Interviewer: A tyrosine on a loop beside two helical stretches marks this site on a TfoX N-terminal domain-containing protein from Bacillaceae.

The target is: MEGTIERFESLRTELINHYEATKGSIFGHKGLKVQGKVFVFYNEPNIVVKLKSDDVVRALKLNGAKNFDPMGGKPMREWVEIPYGDHQQWFEYSLKGMAYVKSLLKK

The starting antibody Fv is: VH: QVQLVQSGAEVKKPGASVKVSCKASGYTFTDSLMHWVRQAPGQGLEWMGEIVPRFGYANYNEKFKSRVTMTRDTSTSTVYMELSSLRSEDTAVYYCARSDKKGKKMLWGQGTTVTVSS VL: DIQMTQSPSSLSASVGDRVTITCRASQGIDSRLAWYQQKPGKAPKLLIYSASSLQTGVPSRFSGSGSGTDFTFTISSLQPEDIATYYCQQRYILTRTFGQGTKLEIK

This is the structural model for those sequences.
Amino acid sequence: MEGTIERFESLRTELINHYEATKGSIFGHKGLKVQGKVFVFYNEPNIVVKLKSDDVVRALKLNGAKNFDPMGGKPMREWVEIPYGDHQQWFEYSLKGMAYVKSLLKK
Amino acid sequence: QVQLVQSGAEVKKPGASVKVSCKASGYTFTDSLMHWVRQAPGQGLEWMGEIVPRFGYANYNEKFKSRVTMTRDTSTSTVYMELSSLRSEDTAVYYCARSDKKGKKMLWGQGTTVTVSS
Amino acid sequence: DIQMTQSPSSLSASVGDRVTITCRASQGIDSRLAWYQQKPGKAPKLLIYSASSLQTGVPSRFSGSGSGTDFTFTISSLQPEDIATYYCQQRYILTRTFGQGTKLEIK
């Protein structure tokens, strides 16, 4: 069975090779950037992804998902921590995050 | 030699479904994206969607999302496109197309003619 | 969705002529544009990706330029084998869209 880091690295490779993502890091975590801005990063054993509001609502319905709260007590509204469900789930939300962050850069 | 070989022509009635196959060879199946593009007679190209073979994840054009399903079988290096609730306007040639890393190379199947007639 | 408008829809030119086809996107797409050639009864063939990069094996008489919303495809010296329909395609958002095509005839 793949560990969660191997699952993230597989996701990272696909997004870099076939989409417009590039390598990045944030808060000391491995992540991915679109046009210079981080949209997803790995926080063992989960990913943390920046999502637009309706996607946040959907993501928070996933088992174990929660707003990212690195300091305890001040959850970040647009960043959702998502446990591994399957490869498709992590990929779907990462793509949604990439599209959202890219949309913010148009202005 | 990199090849994409599609299943043969289909004739269907309105309301039926069609499932077109596209068998890949000559490259690592899970390292590329597979796209589906259709072309109605005398018309331009229309992107229907893509599948990520490594994950089995498909991105669909919203126009087709309610009627199209794309799947793959990694053991046979084959992708499938199924279009349901067929209409006469679905008459077209359906192509599979492989894109490599960064989309620098595109390789197309020979096309599959689907005719929907009442 | 991003609409792609090609101009002209058809044209006739003589062997040796310089041919120019334009493609306009309904919003900015950076340089994420491809050009395809399709001969009658055949699948499309990628000629140019990333607005200006020639695919391996494509003759140097073919070129592309532009960024943002306005793109140009050029054949510097038309050859008889260049009879085809030419399509642009945006690759900026996940839902790919093609221009309506430009039919090129000799003479």
């Amino acid at each position: 069975m793949e560990g969660t880091i191997e699952r993230f690295e597989s996701l990272r490779t696909e997004l870099i090779n076939h989409y417009e993502a590039t390598k990045g890091s944030i808060f000391g975590h491995k992540g991915l950037k679109v046009q210079g801005k981080v949209f997803v990063f790995y926080n063992e054993p989960n990913i943390v992804v920046k999502l637009k509001s309706d996607d946040v609502v959907r993501a928070l319905k996933l088992n174990g998902a929660k707003n990212f709260d690195p300091m305890g007590g001040k959850p970040m509204r647009e960043w959702v921590e998502i446990p591994y469900g399957d490869h498709q789930q992590w990929f779907e939300y990462s793509l949604k995050g990439m599209a959202y962050v890219k949309s913010l850069l148009k202005k | 030699q990199v090849q994409l070989v599609q299943s043969g022509a289909e004739v269907k009635k309105p309301g039926a479904s069609v499932k077109v196959s596209c068998k890949a060879s000559g490259y690592t199946f899970t390292d590329s994206l597979m796209h589906w593009v259709r072309q109605a007679p005398g018309q331009g190209l229309e992107w229907m969607g893509e599948i990520v073979p490594r994950f089995g994840y498909a991105n669909y054009n919203e126009k087709f999302k309610s009627r199209v399903t794309m799947t793959r079988d990694t053991s046979t290096s084959t992708v499938y496109m199924e279009l349901s609730s067929l209409r006469s306007e679905d008459t077209a040639v359906y192509y599979c197309a492989r894109s490599d890393k960064k989309g620098k190379k595109m390789l197309w199947g020979q096309g599959t003619t689907v005719t929907v007639s009442s | 969705d991003i609409q792609m408008t090609q101009s002209p829809s058809s044209l006739s030119a003589s062997v040796g002529d310089r041919v120019t086809i334009t493609c306009r996107a309904s919003q900015g797409i950076d340089s994420r544009l491809a050009w395809y050639q399709q001969k009658p009864g055949k699948a499309p063939k990628l000629l140019i990706y990333s607005a200006s990069s020639l695919q391996t094996g494509v003759p140097s008489r073919f070129s592309g330029s532009g960024s943002g919303t306005d793109f140009t495809f050029t054949i510097s010296s038309l050859q008889p084998e260049d009879i085809a329909t030419y399509y642009c395609q945006q690759r900026y958002i996940l839902t790919r869209t093609f221009g309506q095509g430009t039919k090129l005839e000799i003479k």

How do they meet?

Designer: Every structure and outcome here is a computational prediction about the interface, not a measurement. Numbering is sequential along each chain; antibody residues are marked heavy or light, and all others are the target's. That tyrosine, Y19, lies against heavy L33 and light L94 and hydrogen-bonds to heavy E50 and heavy N59. CDR-H2 covers the helices around E14 and F91, while the light chain reaches E20 and K102.

Interviewer: Estimate whether heavy G56T + heavy Y57F + light R32L improves, impairs or maintains binding.

Designer: It likely impairs binding severely, with no reliable pose predicted. Originally, the heavy G56 backbone bonds to Q88, heavy Y57 rests on Q88, F91, E92 and L95, and light R32 forms a salt bridge with E20. Leucine cannot keep that bridge, and threonine may strain a glycine turn, but the causes are inseparable.

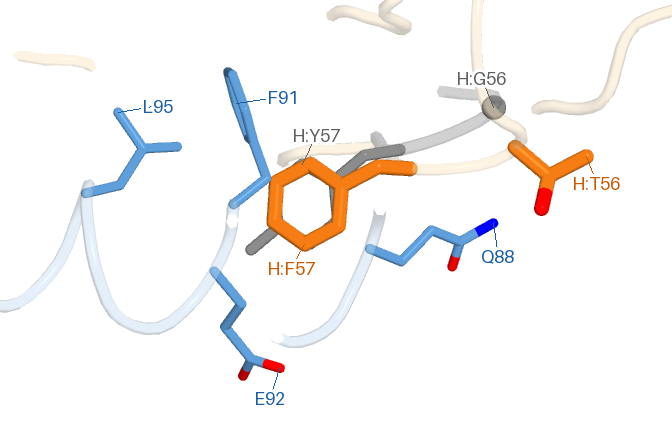
Heavy Y57F and heavy G56T are laid onto the earlier pose near Q88, F91, E92 and L95, with old side chains gray, new ones orange and target residues blue. In every panel, a dashed line is a polar contact in that particular model; the text goes by what most predictions agree on, which may be fewer bonds.

Interviewer: How does heavy D100Y + light R32K + light Y92Q fare against the incumbent, our best design so far?

Designer: About equally in the prediction, so the incumbent stays. Light K32 keeps the E20 salt bridge, and light Q92 keeps the backbone bond to K102 while adding another hydrogen bond. Heavy Y100 finds no lasting partner, and CDR-H2 loses contacts with H87 and Q88.

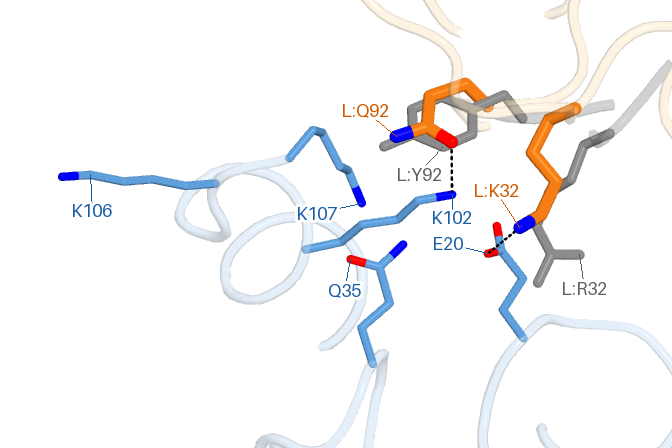
Light Y92Q and light R32K are shown near E20, K102 and K106.

Interviewer: If the incumbent acquires light D30N, which way does binding move?

Designer: Probably nowhere; predicted binding stays flat, and the mutation is dropped. This CDR-L1 residue's hydrogen bond to Q35 fades to a glancing touch, suggesting that the bond contributes little.

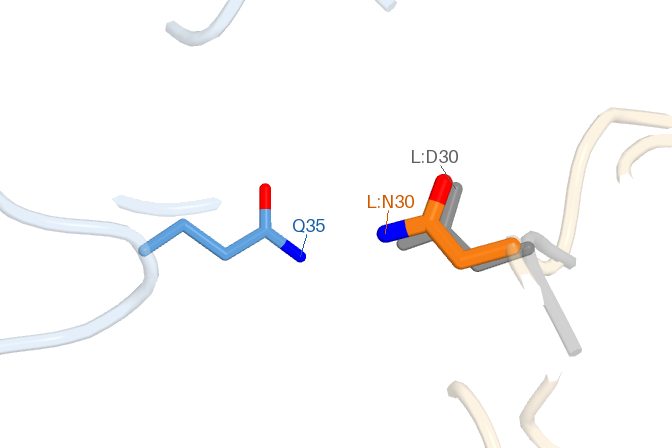
Light D30N is shown beside Q35.

Interviewer: What is your estimate for light L94N?

Designer: A large predicted impairment, with no dependable pose. Light L94, in CDR-L3, sits against Y19. Asparagine is similar in size but polar, so it probably makes a poor partner for the ring.

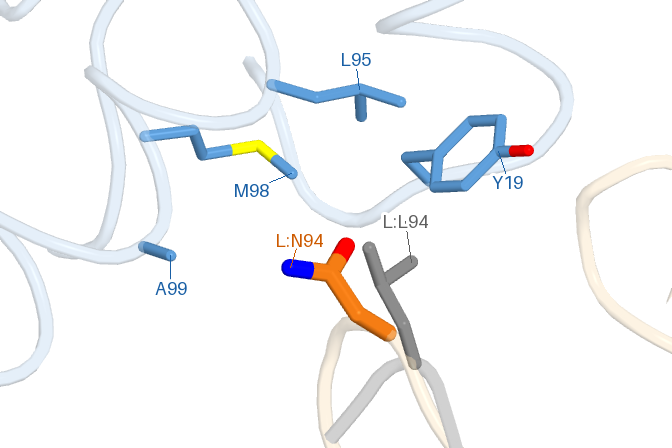
Light L94N is laid onto the earlier pose near Y19, L95, M98 and A99.

Interviewer: Briefly, how does light I93S compare with the incumbent?

Designer: It fares better in the prediction and becomes the incumbent. Neither side chain steadily touches the target, and heavy N59 loses its bond to Y19, so the contacts do not explain the gain.

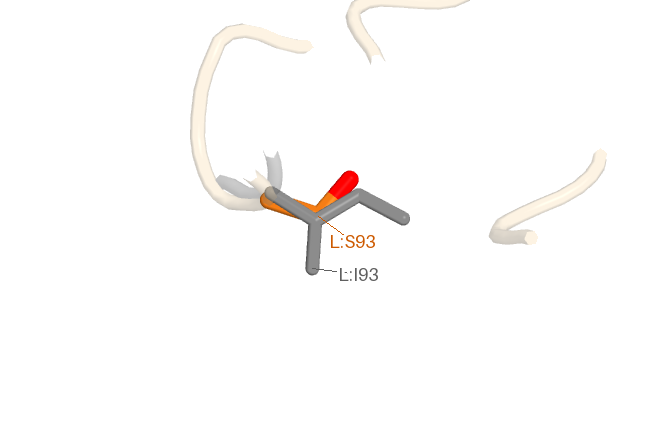
Light I93S is shown with no target residue close enough to draw.

Interviewer: Suppose we add heavy E50V. Where does binding go?

Designer: Sharply downward, most likely; the model cannot place the antibody with confidence. Heavy E50 both touches and hydrogen-bonds to Y19. Valine is shorter and its side chain cannot accept that bond, which probably removes an anchor.

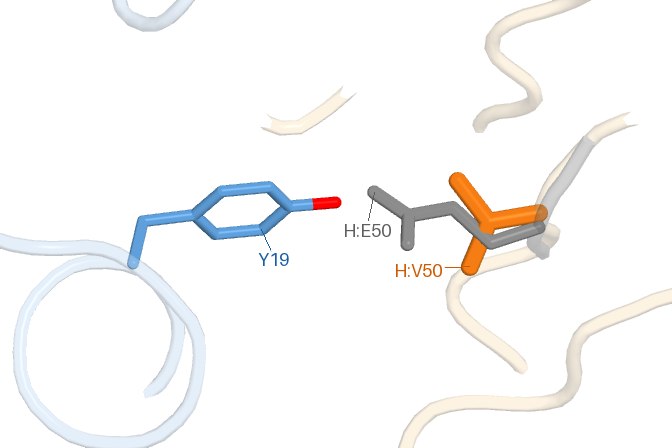
Heavy E50V is laid onto the earlier pose beside Y19.

Interviewer: Does heavy V52E improve, impair or maintain binding?

Designer: It is predicted to impair it greatly. Heavy V52, in CDR-H2, nestles against E14 and F91. Glutamate touches E14 and H18 instead, bringing two negative charges together. Repulsion plausibly explains why the pose shifts and heavy F55 leaves L11 and F91.

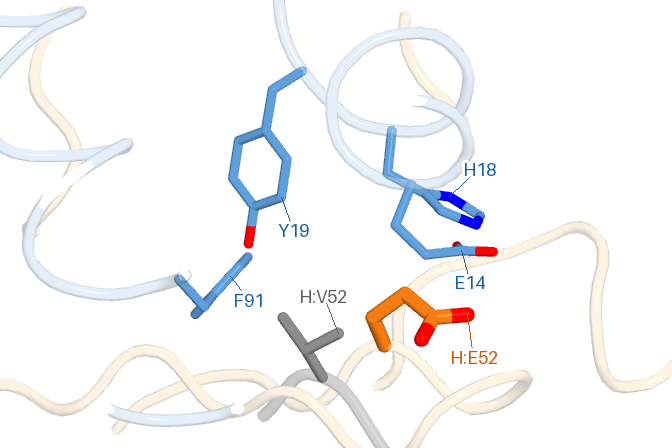
Heavy V52E is shown among E14, H18, Y19 and F91.

Interviewer: How does light D30Y + light S93I fare?

Designer: Far worse, with no convincing pose computed. Light D30 only grazes Q35 and light S93 has no stable contact, so lost contacts explain little. The trial undoes the helpful serine, and tyrosine's bulk may add to the cost.

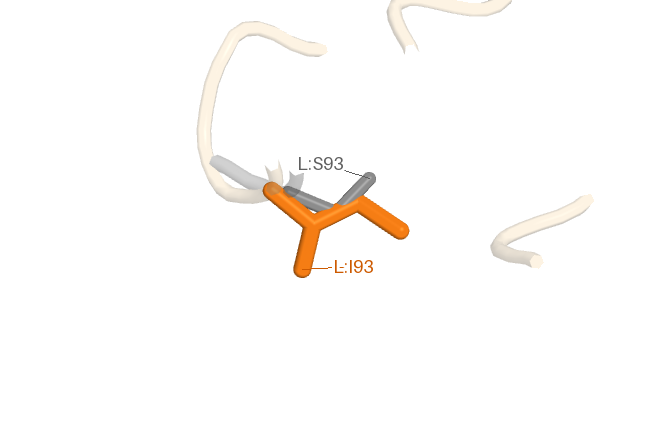
Light S93I is laid onto the earlier pose, with no target residue near enough to draw.

Interviewer: Which way would binding move with heavy R54S + heavy F55R + light L94Y?

Designer: Steeply downward in the prediction, and the pose is uncertain. In the incumbent, heavy R54 pairs with E14, heavy F55 covers R7, S10, L11, E14 and F91, and light L94 meets Y19 and L95. Losing the salt bridge, putting a charge on a partly oily patch or crowding Y19 could each hurt.

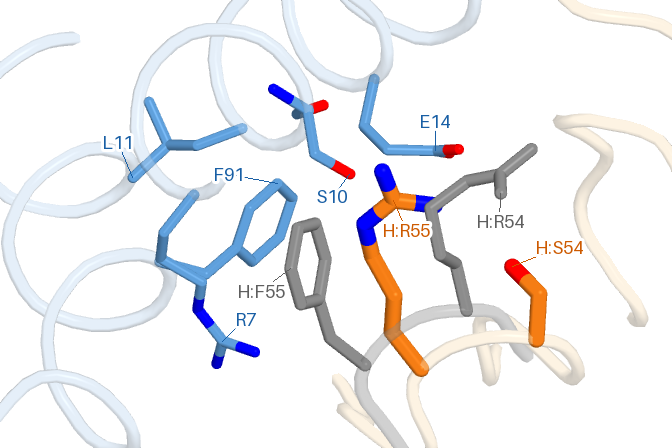
Heavy F55R and heavy R54S are laid onto the earlier pose near R7, S10, L11, E14 and F91.

Interviewer: Estimate the effect of heavy F55L + heavy A58Y + light Y92D.

Designer: A large predicted improvement, and all three enter the incumbent. The smaller heavy L55 keeps S10 and E14 and gains a backbone bond to H87, while heavy Y57 picks up L11, E14 and H87. Heavy Y58 leans on Q88 and makes a backbone bond to it, where alanine had no steady contact. Light D92 trades packing against K102 for salt bridges with K102 and K106, although it sits near the acidic E20. The rearranged CDR-H2 contacts may suit the helices better, but no single mutation can take the credit.

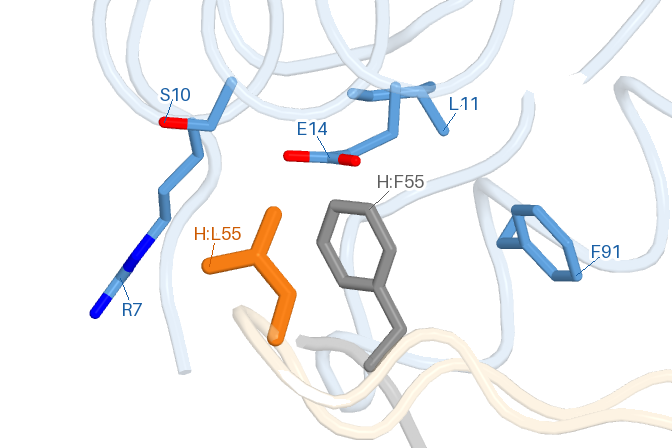
Heavy F55L is shown with R7, S10, L11, E14 and F91.

Interviewer: How does heavy V52T + light D92Y compare?

Designer: It is predicted to fare better, and both are kept. Where valine only touched E14, heavy T52 also hydrogen-bonds to it and reaches H18. Threonine offers valine's shape with a hydroxyl, which should suit an acidic neighbour. The restored light Y92 lies against K102 and K106 in place of the salt bridges. This trial alone cannot divide the gain.

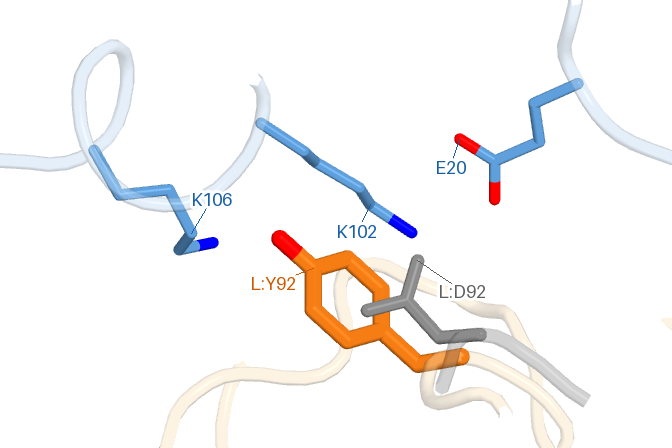
Light D92Y is shown with E20, K102 and K106.

Interviewer: If the incumbent takes on heavy K101L, where does binding move?

Designer: It is expected to stay flat, so lysine remains. In CDR-H3, heavy K101 bonds to the backbone of I16 and Y19 and touches H18. Leucine rests on Y19 instead, apparently an even exchange.

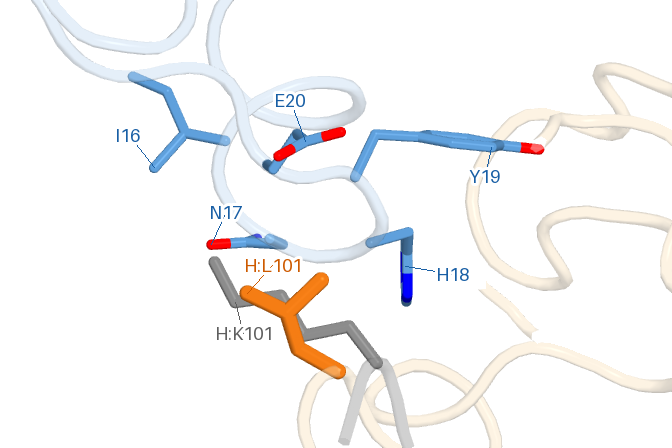
Heavy K101L is shown beside I16, N17, H18, Y19 and E20.

Interviewer: Would heavy Y57E + light G28D + light Y92N improve, impair or maintain binding?

Designer: Impair it greatly, by prediction. Heavy Y57 spans L11, E14, H87 and F91; glutamate keeps only F91 and bridges to R7, while heavy T52 loses its E14 bond. Light D28 gains a backbone bond to K106, and light N92 swaps packing on the lysines for another K102 hydrogen bond. The new polar contacts seem a poor substitute for the lost rings.

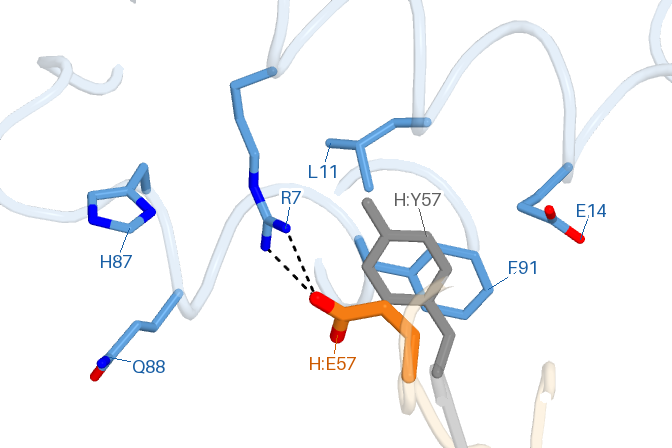
Heavy Y57E is shown with R7, L11, E14, H87 and F91.

Interviewer: How does heavy L33F + heavy Y58F + light Y92N fare?

Designer: Worse, as modelled. Heavy F33 still meets H18 and Y19, and heavy F58 still holds Q88. Light N92 bonds to K102 but no longer lies along either lysine. The light D30 bridge to K106 and the heavy L55 backbone bond to E14 also disappear, so the cost could have several sources.

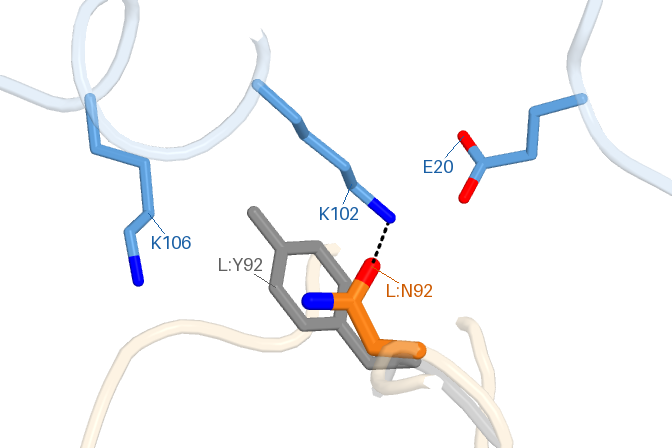
Light Y92N is shown with E20, K102 and K106.

Interviewer: With light Y92D alone, which direction does binding take?

Designer: Probably neither; the prediction is level, and tyrosine stays. Aspartate replaces packing with salt bridges to K102 and K106 and keeps the backbone bond to K102. Its closeness to E20 and the loss of light D30's bridge may offset the attraction. The tie suggests that heavy V52T supplied the earlier paired gain.

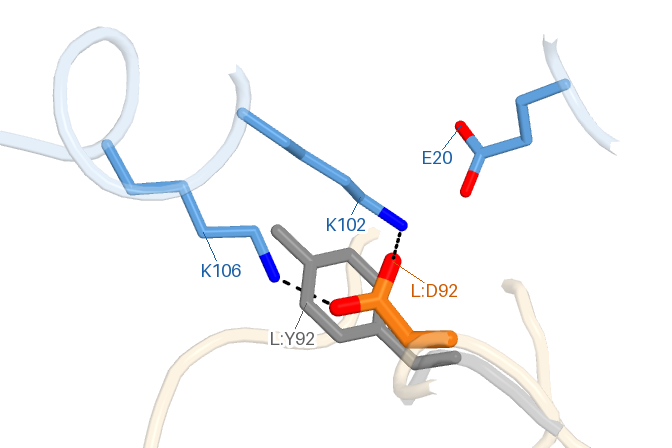
Light Y92D is shown with E20, K102 and K106.

Interviewer: What do you estimate for heavy D31Y + heavy Y57Q + light D30E?

Designer: A severe predicted impairment, with a shifted pose. None of the new residues holds the target steadily. Gone are heavy D31's faint touch on H18, light D30's bridge to K106 and heavy Y57's broad contact with the helices. The ring is a plausible cause, though it is not isolated.

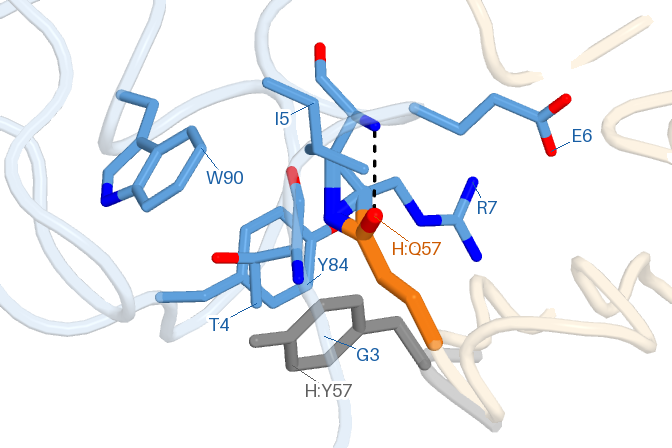
Heavy Y57Q is shown with the old binder laid onto the new pose, near I5, E6, R7, Y84 and W90.

Interviewer: How does heavy T30S + light L94E compare with the incumbent?

Designer: Far worse in the model, and the pose moves. Heavy T30 had only a marginal H18 contact to lose. Light L94, however, sits against Y19 and L95, whereas glutamate merely brushes L95 and A99. A charge probably suits this hydrophobic patch poorly.

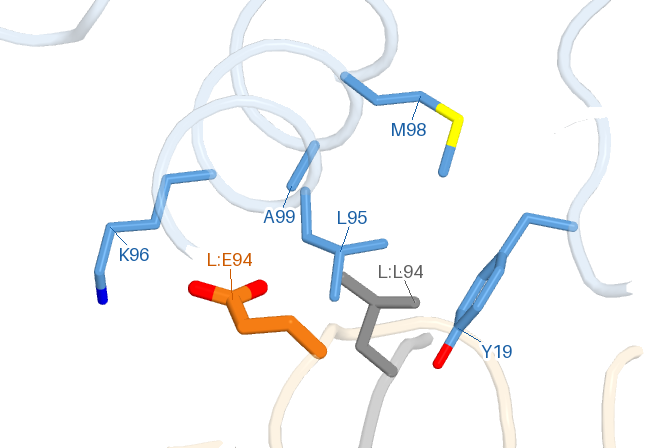
Light L94E is shown among Y19, L95, K96, M98 and A99.

Interviewer: If the incumbent acquires heavy Y58L, which way does binding move?

Designer: Downward, according to the prediction. Tyrosine's packing and backbone bond with Q88 vanish, and leucine only skims F91 and L95. Heavy L55 and heavy Y57 also lose H87, so the ring may help seat the whole loop.

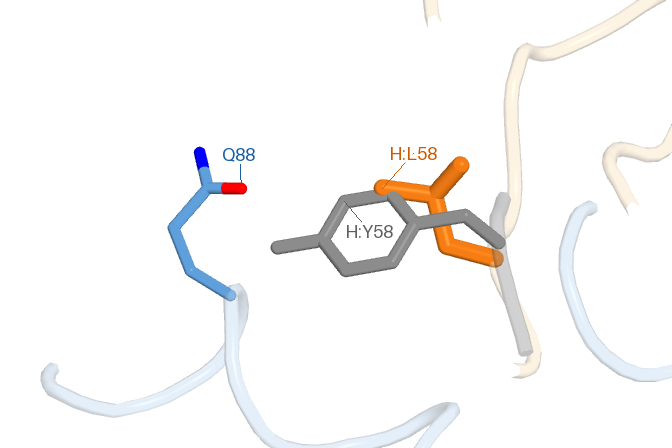
Heavy Y58L is shown beside Q88.

Interviewer: Which design comes out best overall?

Designer: The one carrying heavy V52T + heavy F55L + heavy A58Y + light I93S. It is predicted to bind far better than the start, with a confidently modelled interface.

Its sequence is: VH: QVQLVQSGAEVKKPGASVKVSCKASGYTFTDSLMHWVRQAPGQGLEWMGEITPRLGYYNYNEKFKSRVTMTRDTSTSTVYMELSSLRSEDTAVYYCARSDKKGKKMLWGQGTTVTVSS VL: DIQMTQSPSSLSASVGDRVTITCRASQGIDSRLAWYQQKPGKAPKLLIYSASSLQTGVPSRFSGSGSGTDFTFTISSLQPEDIATYYCQQRYSLTRTFGQGTKLEIK

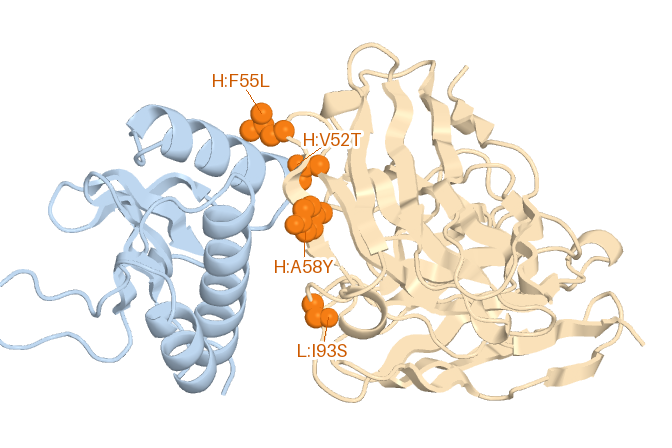
The whole final complex is shown with the target pale blue, the binder pale orange and side chains that differ from the start as orange spheres.

Interviewer: What does this target want from a binder?

Designer: The predictions favor surrounding Y19 with a hydrogen-bond acceptor, heavy E50, and hydrophobic side chains, light L94 and heavy L33. Along the helices they favor a small hydroxyl at heavy 52 and a positive heavy R54 for E14, leucine at heavy 55, a ring at heavy 57 over L11, H87 and F91, and another at heavy 58 against Q88. The evidence for heavy 33, 54, 55 and 57 comes only from contacts and combined mutations.

Light 92 accepts tyrosine or aspartate, both keeping the backbone bond to K102, and heavy 101 accepts lysine or leucine. Serine is favored over isoleucine at light 93, for reasons the contacts leave open. The predictions argue against an acid at heavy 52 beside E14, a polar or charged replacement for light L94, removing heavy E50's bond to Y19, and giving up the rings at heavy 57 and 58.